# A nanobody against a RelE/ParE family toxin

The surface this nanobody covers is mostly helical, with a short stretch of strand at one edge, and it mixes hydrophobic side chains with polar and charged ones. It belongs to a type II toxin-antitoxin system toxin of the RelE/ParE family, from Bacteroidota, and the sequence may represent one domain of the protein. All structures and changes in binding described here come from computation, not from experiment.

Target sequence: MGAYKISKECEIDISEIYEYGIEKFGLKQAQEYLIGLHNLFQTLTENSGIGTDASEFYLTLKRFVYKSHMVFYLQSESGIFIVRTLSQKYGLRTSFDIIISKK

Starting nanobody: QVQLVESGGGLVQAGGSLRLSCAASGFTFSKSIFHWYRQAPGKEREWVAAIGPSGGSTHYADSVKGRFTISRDNAKNTVYLQMNSLKPEDTAVYYCNVLVFDGGEAFPFYWGQGTQVTVSA

Here is the predicted structure of the unmutated complex.
């Protein structure tokens, strides 16, 4: 079974999602959100082709919607690499500049 | 490997104070979210407090708000729980917990072994 890895930038993304969730919705709901996100990463490892093409920003990049966020990832032989998990409200241009610079 | 070691527990009289420490290793400390939980005999483990990566975002259970303070020292890779105005009902084993997305197959929460706090009347 393959595994997922996440970028250092995505670690920050996830921390921000969690902290915001705690503040707005409480600890239990924030943890459930992150449990679901982890489960999605596992699902993407098993079915990496279900995301939509995002190669306009970086070759072979894929994206998949999770609730109010979008997960950007790259496929690999051993699993997937989660590049970012970004709010759907953010400007995509700035976010993708960050993704491109951290390849 | 993720490793968390709690210390600072002990016996204290009601109204007293204790400071718990959680030494962390095996992951990027400064990007991780930490929690304190506690478990009294015969009861379910309950959440006490949480602290975000920068230390500016802190959250507390209603039962400890105003009495307990969670903090972190990123230079020492250590999380603290300052417990003031202790009550007998605060008696429990206190656990440090960290949330780390490391790509593992299991749930991304990791636990220490706990430190005993006993508050006598």
């Amino acid at each position: 079974m393959g595994a997922y890895k996440i970028s250092k930038e995505c670690e920050i993304d996830i921390s921000e999602i969690y902290e915001y969730g705690i503040e707005k919705f409480g600890l239990k709901q924030a943890q459930e959100y992150l449990i679901g996100l982890h489960n999605l990463f596992q699902t993407l490892t098993e079915n990496s082709g279900i995301g939509t093409d995002a190669s306009e920003f970086y070759l072979t990049l894929k994206r998949f919607v999770y609730k109010s966020h979008m997960v950007f990832y790259l496929q690999s032989e051993s699993g997937i690499f989660i590049v970012r998990t970004l709010s759907q409200k953010y400007g995509l241009r700035t976010s993708f500049d960050i993704i491109i610079s951290k390849k | 490997q993720v490793q968390l070691v709690e210390s600072g527990g002990g016996l204290v009289q009601a109204g007293g104070s204790l400071r718990l420490s959680c030494a962390a290793s095996g992951f990027t400390f400064s990007k991780s979210i930490f929690h304190w939980y506690r478990q009294a005999p015969g009861k379910e483990r309950e959440w006490v407090a949480a602290i975000g990566p920068s230390g500016g975002s802190t959250h507390y259970a209603d039962s400890v708000k105003g009495r307990f303070t969670i903090s972190r020292d990123n230079a020492k890779n250590t999380v603290y729980l300052q417990m003031n105005s202790l009550k007998p009902e605060d008696t429990a084993v206190y656990y440090c917990n960290v949330l780390v997305f490391d790509g593992g197959e299991a749930f991304p929460f990791y636990w220490g072994q706990g430190t005993q706090v006993t508050v006598s009347a």

Residues are numbered sequentially along each chain, not by an antibody scheme. Each round mutates the nanobody, starting from the best design so far and comparing against it.

## The CDR3 tip and its surroundings

What does F107W do in CDR3? Predicted affinity decreases. The nanobody's Phe107 rests against the target's Ile35, and the larger tryptophan does the same. The extra bulk finds no new partner, though the contacts do not explain why it does harm.

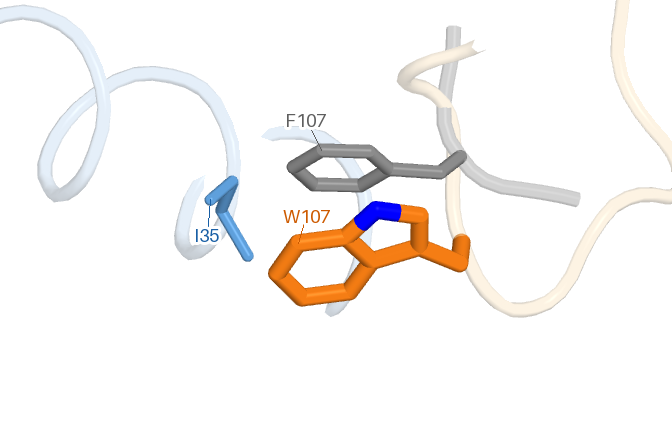
F107W is shown beside the target's Ile35, with the old side chain in gray, the new one in orange and target residues in blue. Here and below, any dashes link polar atoms that lie close in one sampled model; a bond that most other predictions lack is treated as absent in the text.

How does G103D fare, earlier in the same loop? It lowers predicted affinity. Gly103 only grazes the target's Ala3 and Tyr4, and with aspartate there the complex cannot be modelled reliably. A charged side chain may fit poorly so near the target's strand, or the loop may need glycine's backbone freedom.

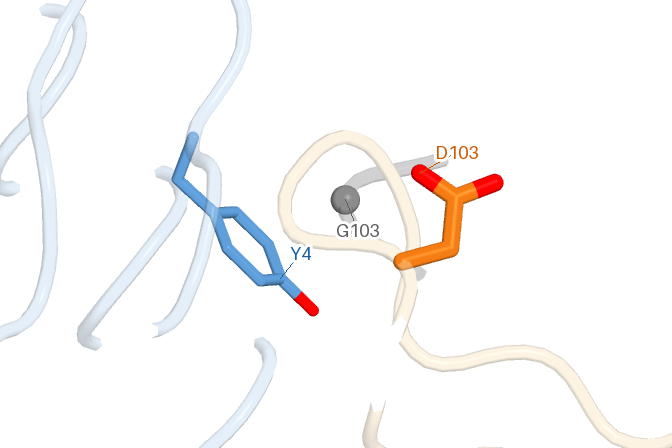
G103D is shown near the target's Tyr4, with the variant laid onto the earlier design's pose.

What about G52T + G103A, in CDR2 and CDR3? Predicted affinity decreases with this pair. The two glycines lie at the fringe of contact, Gly52 by the target's Glu19 and Gly103 by its strand. The variant has no dependable placement, and either added side chain could be responsible.

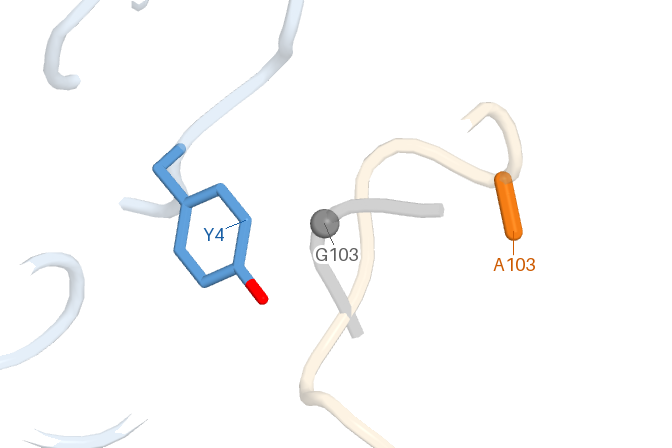
G103A is shown near the target's Tyr4, with the variant overlaid on the earlier pose.

What follows from G104I in CDR3? Predicted affinity decreases sharply. The backbone of Gly104 makes a hydrogen bond to the target's Gln42, whereas the isoleucine variant's binding position is uncertain. A branched side chain restricts backbone angles and may prevent the turn that presents this bond.

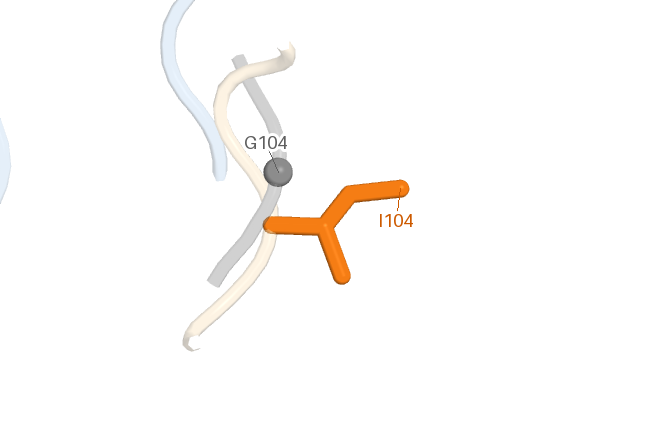
G104I is shown alone, as no target residue is close enough to be drawn.

## The loops along the target's helices

What happens with I33Q + G52P, in CDR1 and CDR2? There is a large decrease in predicted affinity. Ile33 lies against the target's Ser15 and Tyr18, and Gly52 is just within reach of its Glu19. No trustworthy complex emerges after the change. Glutamine may weaken the hydrophobic packing, proline may distort CDR2, or both.

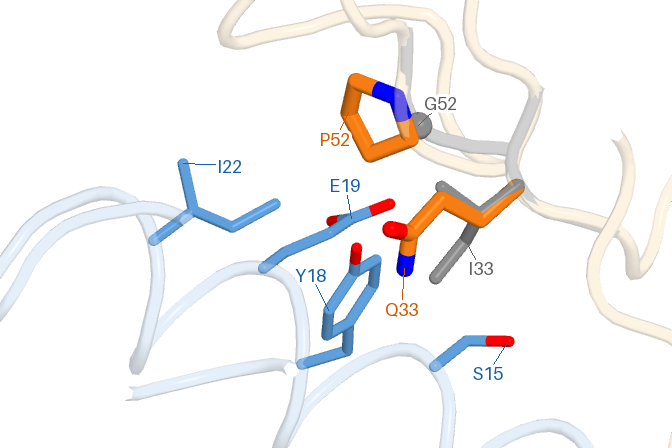
I33Q + G52P is laid onto the earlier pose, with the target's Ser15, Tyr18, Glu19 and Ile22.

How does CDR2 respond to G52A + H59P? Predicted affinity falls steeply. His59 sits against the target's Ile22 and Glu23, while Gly52 contributes little contact, and the variant's placement is unresolved. Proline removes the histidine ring and a backbone hydrogen-bond donor, making it a plausible cause, but alanine's share is unknown.

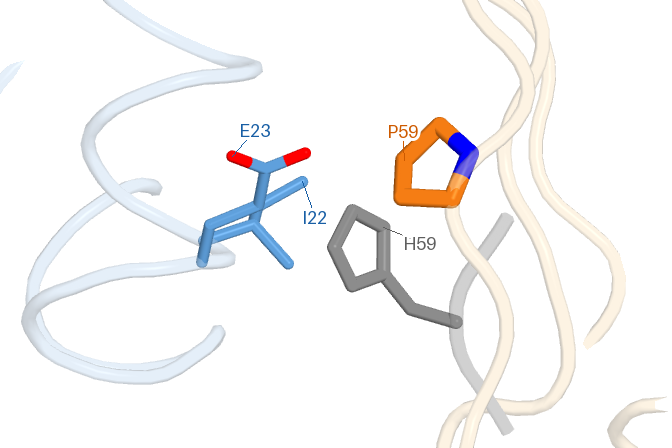
H59P is shown with the target's Ile22 and Glu23.

What does G104D do in CDR3? Predicted affinity decreases, though less than with isoleucine. The model again leaves the docking uncertain, so the backbone bond to the target's Gln42 cannot be confirmed. That both a hydrophobic and an acidic replacement do worse suggests the turn depends on glycine itself.

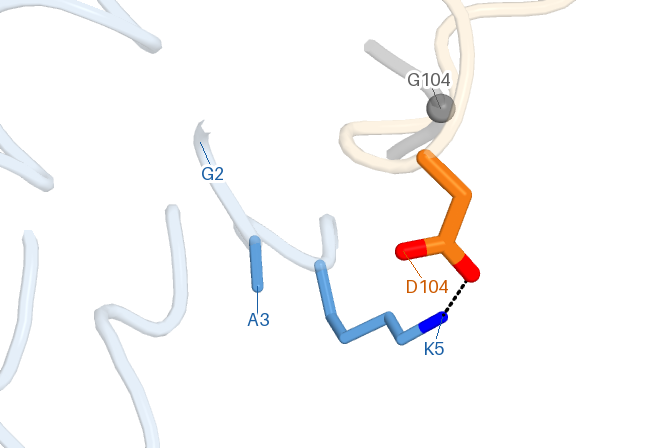
G104D is shown near the target's Gly2, Ala3 and Lys5.

What comes of F101Y + F107L, both in CDR3? The pair greatly decreases predicted affinity. Phe101 fills a largely hydrophobic pocket formed by the target's Tyr4, Ile14, Leu34, His38 and Phe41, while Phe107 leans on the target's Ile35. The variant cannot be placed with confidence. Burying a tyrosine hydroxyl without a partner could be costly, although the leucine may also contribute.

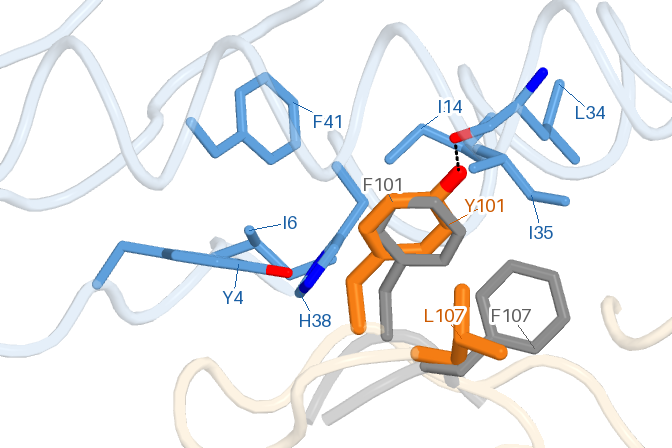
F101Y + F107L is shown with the target's Tyr4, Ile6, Ile14, Leu34, Ile35, His38 and Phe41.

What is the effect of K31R + I33F in CDR1? Predicted affinity increases greatly, and both mutations carry forward. Lys31 touches the target's Ile12 and bonds through its backbone to Ser15; Arg31 instead lies against the target's Glu11 and forms a salt bridge with it. At position 33, packing shifts from the target's Ser15 and Tyr18 to its Tyr18, Glu19 and Ile22. Charge pairing and a broad aromatic face both plausibly help, but their shares cannot be separated.

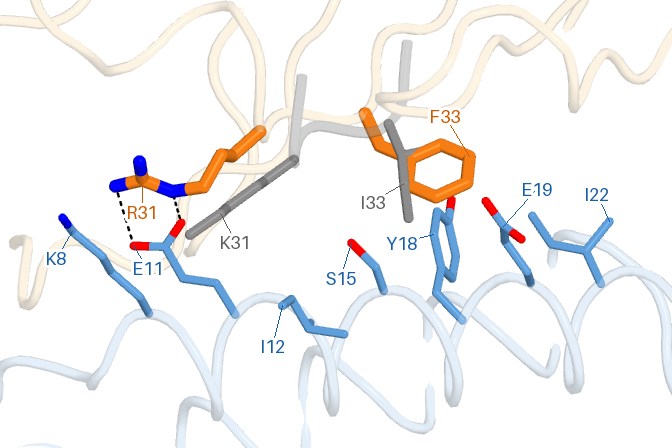
K31R + I33F is shown with target residues including Glu11, Tyr18, Glu19 and Ile22.

## CDR3 between strand and helix

What does A106P bring to CDR3? Predicted affinity increases, so the proline stays. Like alanine, it bonds through its backbone to the target's His38. Around it, Phe101 gains contact with the target's Leu37, Gly103 forms a backbone-to-backbone hydrogen bond with the target's Tyr4, and the backbone of Glu105 bonds to His38. Gly104 loses its bond to the target's Gln42. The benefit seems to come from a reseating of the loop.

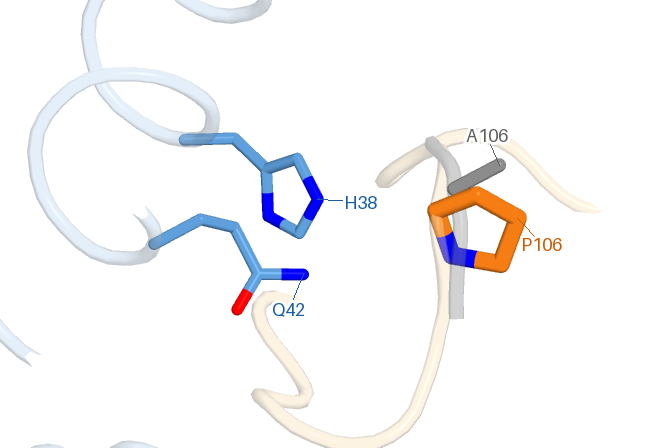
A106P is shown with the target's His38 and Gln42.

How does G52S + D102R turn out, in CDR2 and CDR3? It raises predicted affinity and becomes the best design so far. Ser52, like glycine, hardly reaches the target's Glu19. Asp102 only brushes the target's Tyr4 and His38, whereas Arg102 makes a backbone hydrogen bond to Tyr4. Gly104 recovers its bond to the target's Gln42, while Pro106 loses its bond to the target's His38 and Phe107 its packing on Ile35. A better fit along the strand may be the reason, though neither mutation is tested alone.

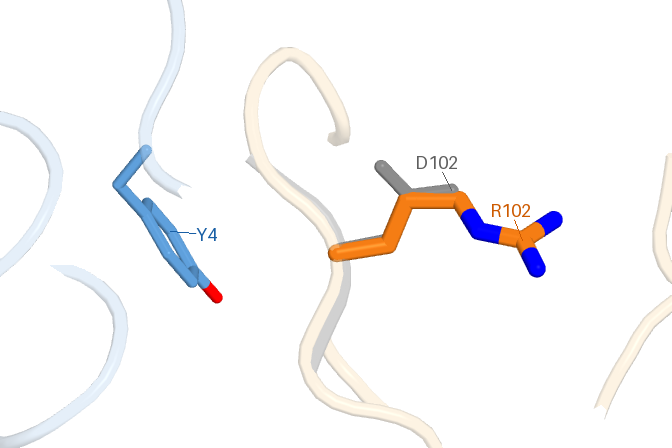
D102R is shown beside the target's Tyr4.

What happens to CDR3 with F101V + E105D? A large decrease in predicted affinity follows. Valine keeps contact with the target's Tyr4, Ile14 and Phe41, but loses the Leu34, Leu37 and His38 that phenylalanine also reaches. Asp105 retains the backbone bond to the target's His38 but not the one to Gln42, and Gly104 lets go of Gln42 too. An underfilled pocket is a likely cause, possibly compounded by the loosened loop.

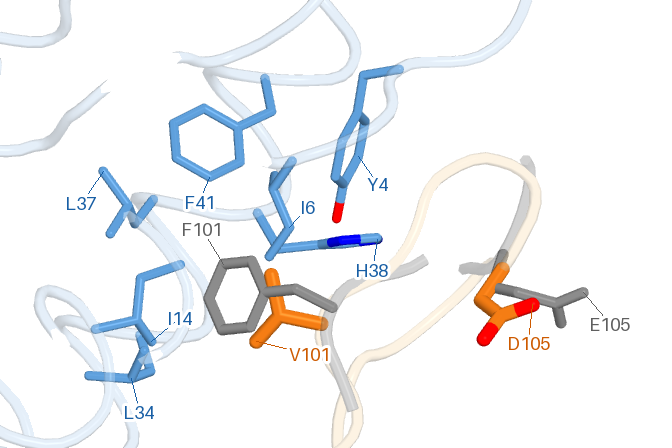
F101V + E105D is shown with the target's Tyr4, Ile6, Ile14, Leu34, Leu37, His38 and Phe41.

And G104S + F109L, in the same loop? Predicted affinity decreases. Ser104 gives up the bond to the target's Gln42 and only skims its Ala3, while Gly103 loses its bond to the target's Tyr4. Leu109 touches the target's Gln31 and Ile35 as phenylalanine does, and Phe107 regains Ile35. The lost bonds fit a need for glycine at 104, although leucine may share the blame.

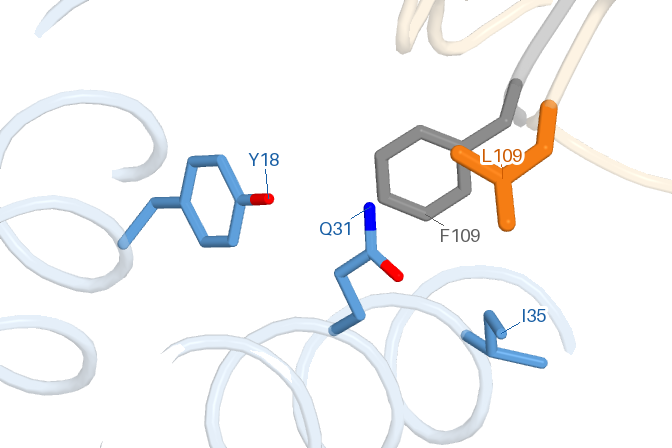
F109L is shown with the target's Tyr18, Gln31 and Ile35.

What does L99D do near the base of CDR3? Predicted affinity drops sharply. Leu99 nestles against the target's Tyr18 and Leu34, and with aspartate no reliable binding arrangement is found. The mutation probably removes hydrophobic packing and forces a charge into a place where losing water is expensive.

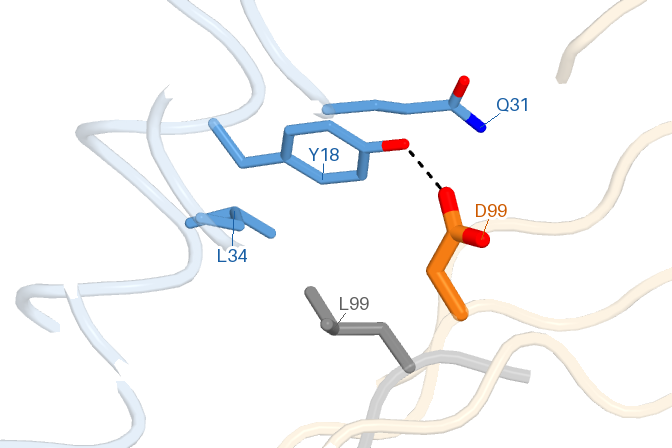
L99D is shown with the target's Tyr18, Gln31 and Leu34.

## The flanks of the interface

What results from F33I + F107H, in CDR1 and CDR3? Predicted affinity decreases. Phe33 covers the target's Tyr18 and Ile22, and the restored isoleucine returns to Ser15 and Tyr18. The nanobody's Ser57 and His59 both lose hydrogen bonds to the target's Glu19. Position 107 has only marginal contact with the target's His38 before and after. This suggests that the ring at 33 helps seat CDR2, though the histidine's effect is not isolated.

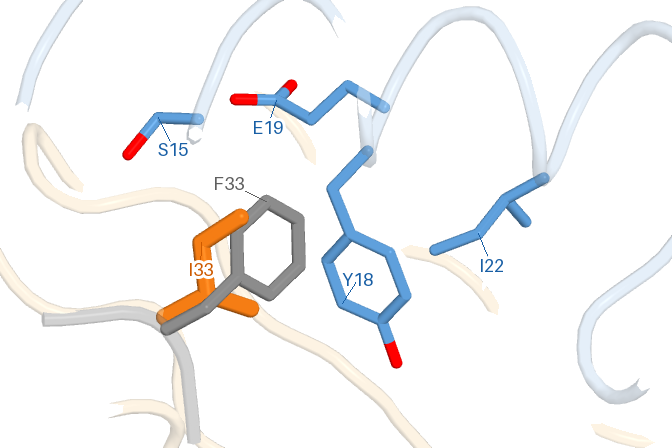
F33I is shown with the target's Ser15, Tyr18, Glu19 and Ile22.

How does R102S + F109L fare in CDR3? Predicted affinity decreases by a wide margin. Ser102 lacks arginine's backbone bond to the target's Tyr4, and Leu109 keeps the target's Ile35 but loses Gln31. Arg31, His59 and Gly104 also lose their respective links to the target's Lys8, Glu19 and Gln42, while framework Tyr37 gains contact with the target's Leu27. Such scattered changes suggest that the whole nanobody shifts, through either mutation or both.

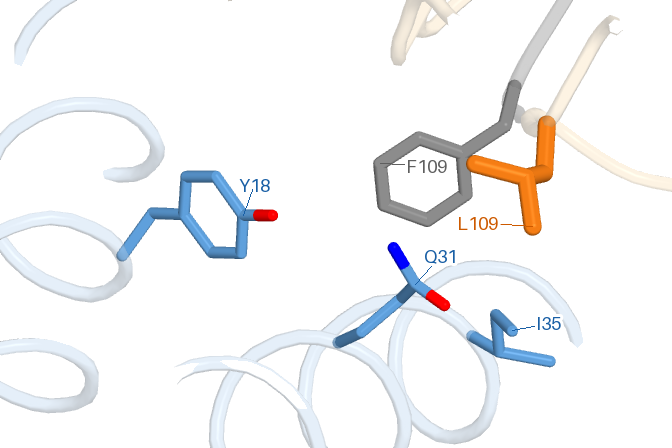
F109L is shown beside the target's Tyr18, Gln31 and Ile35.

What about P53N + G103V, in CDR2 and CDR3? The result is a large decrease in predicted affinity. Asn53 forms a hydrogen bond to the target's Ser15, which proline scarcely touches. Val103 presses against the target's Tyr4, but both Gly103's and Arg102's backbone bonds to that residue disappear. Phe101, Phe107 and Phe109 gain contact with the target's Ile6, Ile35 and Tyr18, respectively. These gains apparently do not make up for the lost strand pairing, although asparagine may carry its own cost.

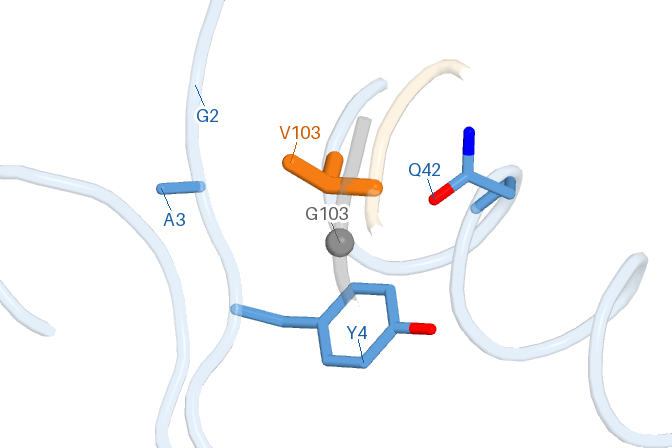
G103V is shown with the target's Gly2, Ala3, Tyr4 and Gln42.

What does P106K do in CDR3? Predicted affinity is essentially unchanged, and proline is retained. Pro106 now lies just at the edge of the target's His38 and Asn39, while Lys106 makes a backbone hydrogen bond to His38. Since such different residues perform alike, proline's rigidity does not seem essential in this version of the loop.

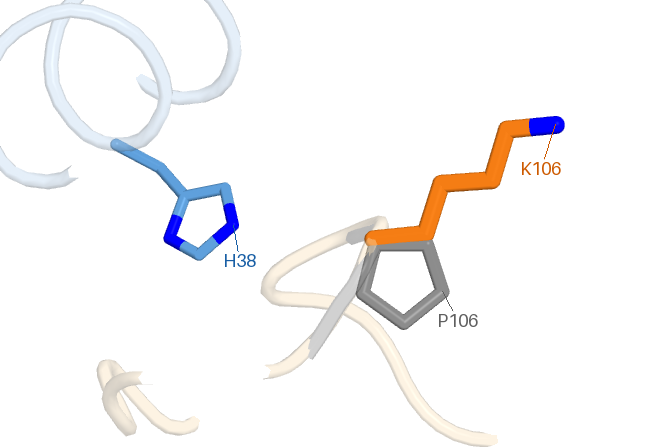
P106K is shown beside the target's His38.

## What this target wants from a binder

The best design overall carries K31R + I33F + G52S + D102R + A106P. Its predicted affinity is far higher than that of the starting nanobody, and its interface is modelled with confidence.

Final nanobody: QVQLVESGGGLVQAGGSLRLSCAASGFTFSRSFFHWYRQAPGKEREWVAAISPSGGSTHYADSVKGRFTISRDNAKNTVYLQMNSLKPEDTAVYYCNVLVFRGGEPFPFYWGQGTQVTVSA

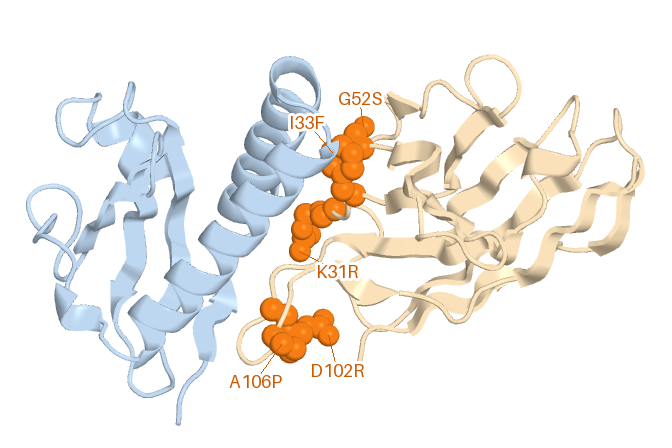
The whole final complex is shown with the target in pale blue, the nanobody in pale orange and the side chains that differ from the start as orange spheres.

The predictions favor a hydrophobic center, with the nanobody's Phe101 filling the pocket between the target's strand and helices, and Leu99 against the target's Tyr18 and Leu34. In CDR1 they favor Arg31, paired with the target's Glu11, together with Phe33 across its Tyr18 and Ile22. Along the target's Tyr4, His38 and Gln42, the hydrogen bonds come from the CDR3 backbone, and the preferred loop has arginine at 102, glycines at 103 and 104, and proline or lysine at 106.

The favored design also keeps Phe109 against the target's Gln31 and Ile35, and polar Ser57 and His59 bonded to its Glu19. The nanobody's His35, Tyr37 and Trp47 meet the target's Tyr18, Gln31 and Leu27, respectively, but are never varied.

The predictions argue most directly against aspartate at 99, replacing either CDR3 glycine, and tryptophan at 107. With less certainty, because the mutations come in pairs, they also disfavor a smaller or more polar residue at 101, leucine at 109, and proline at 52 or 59.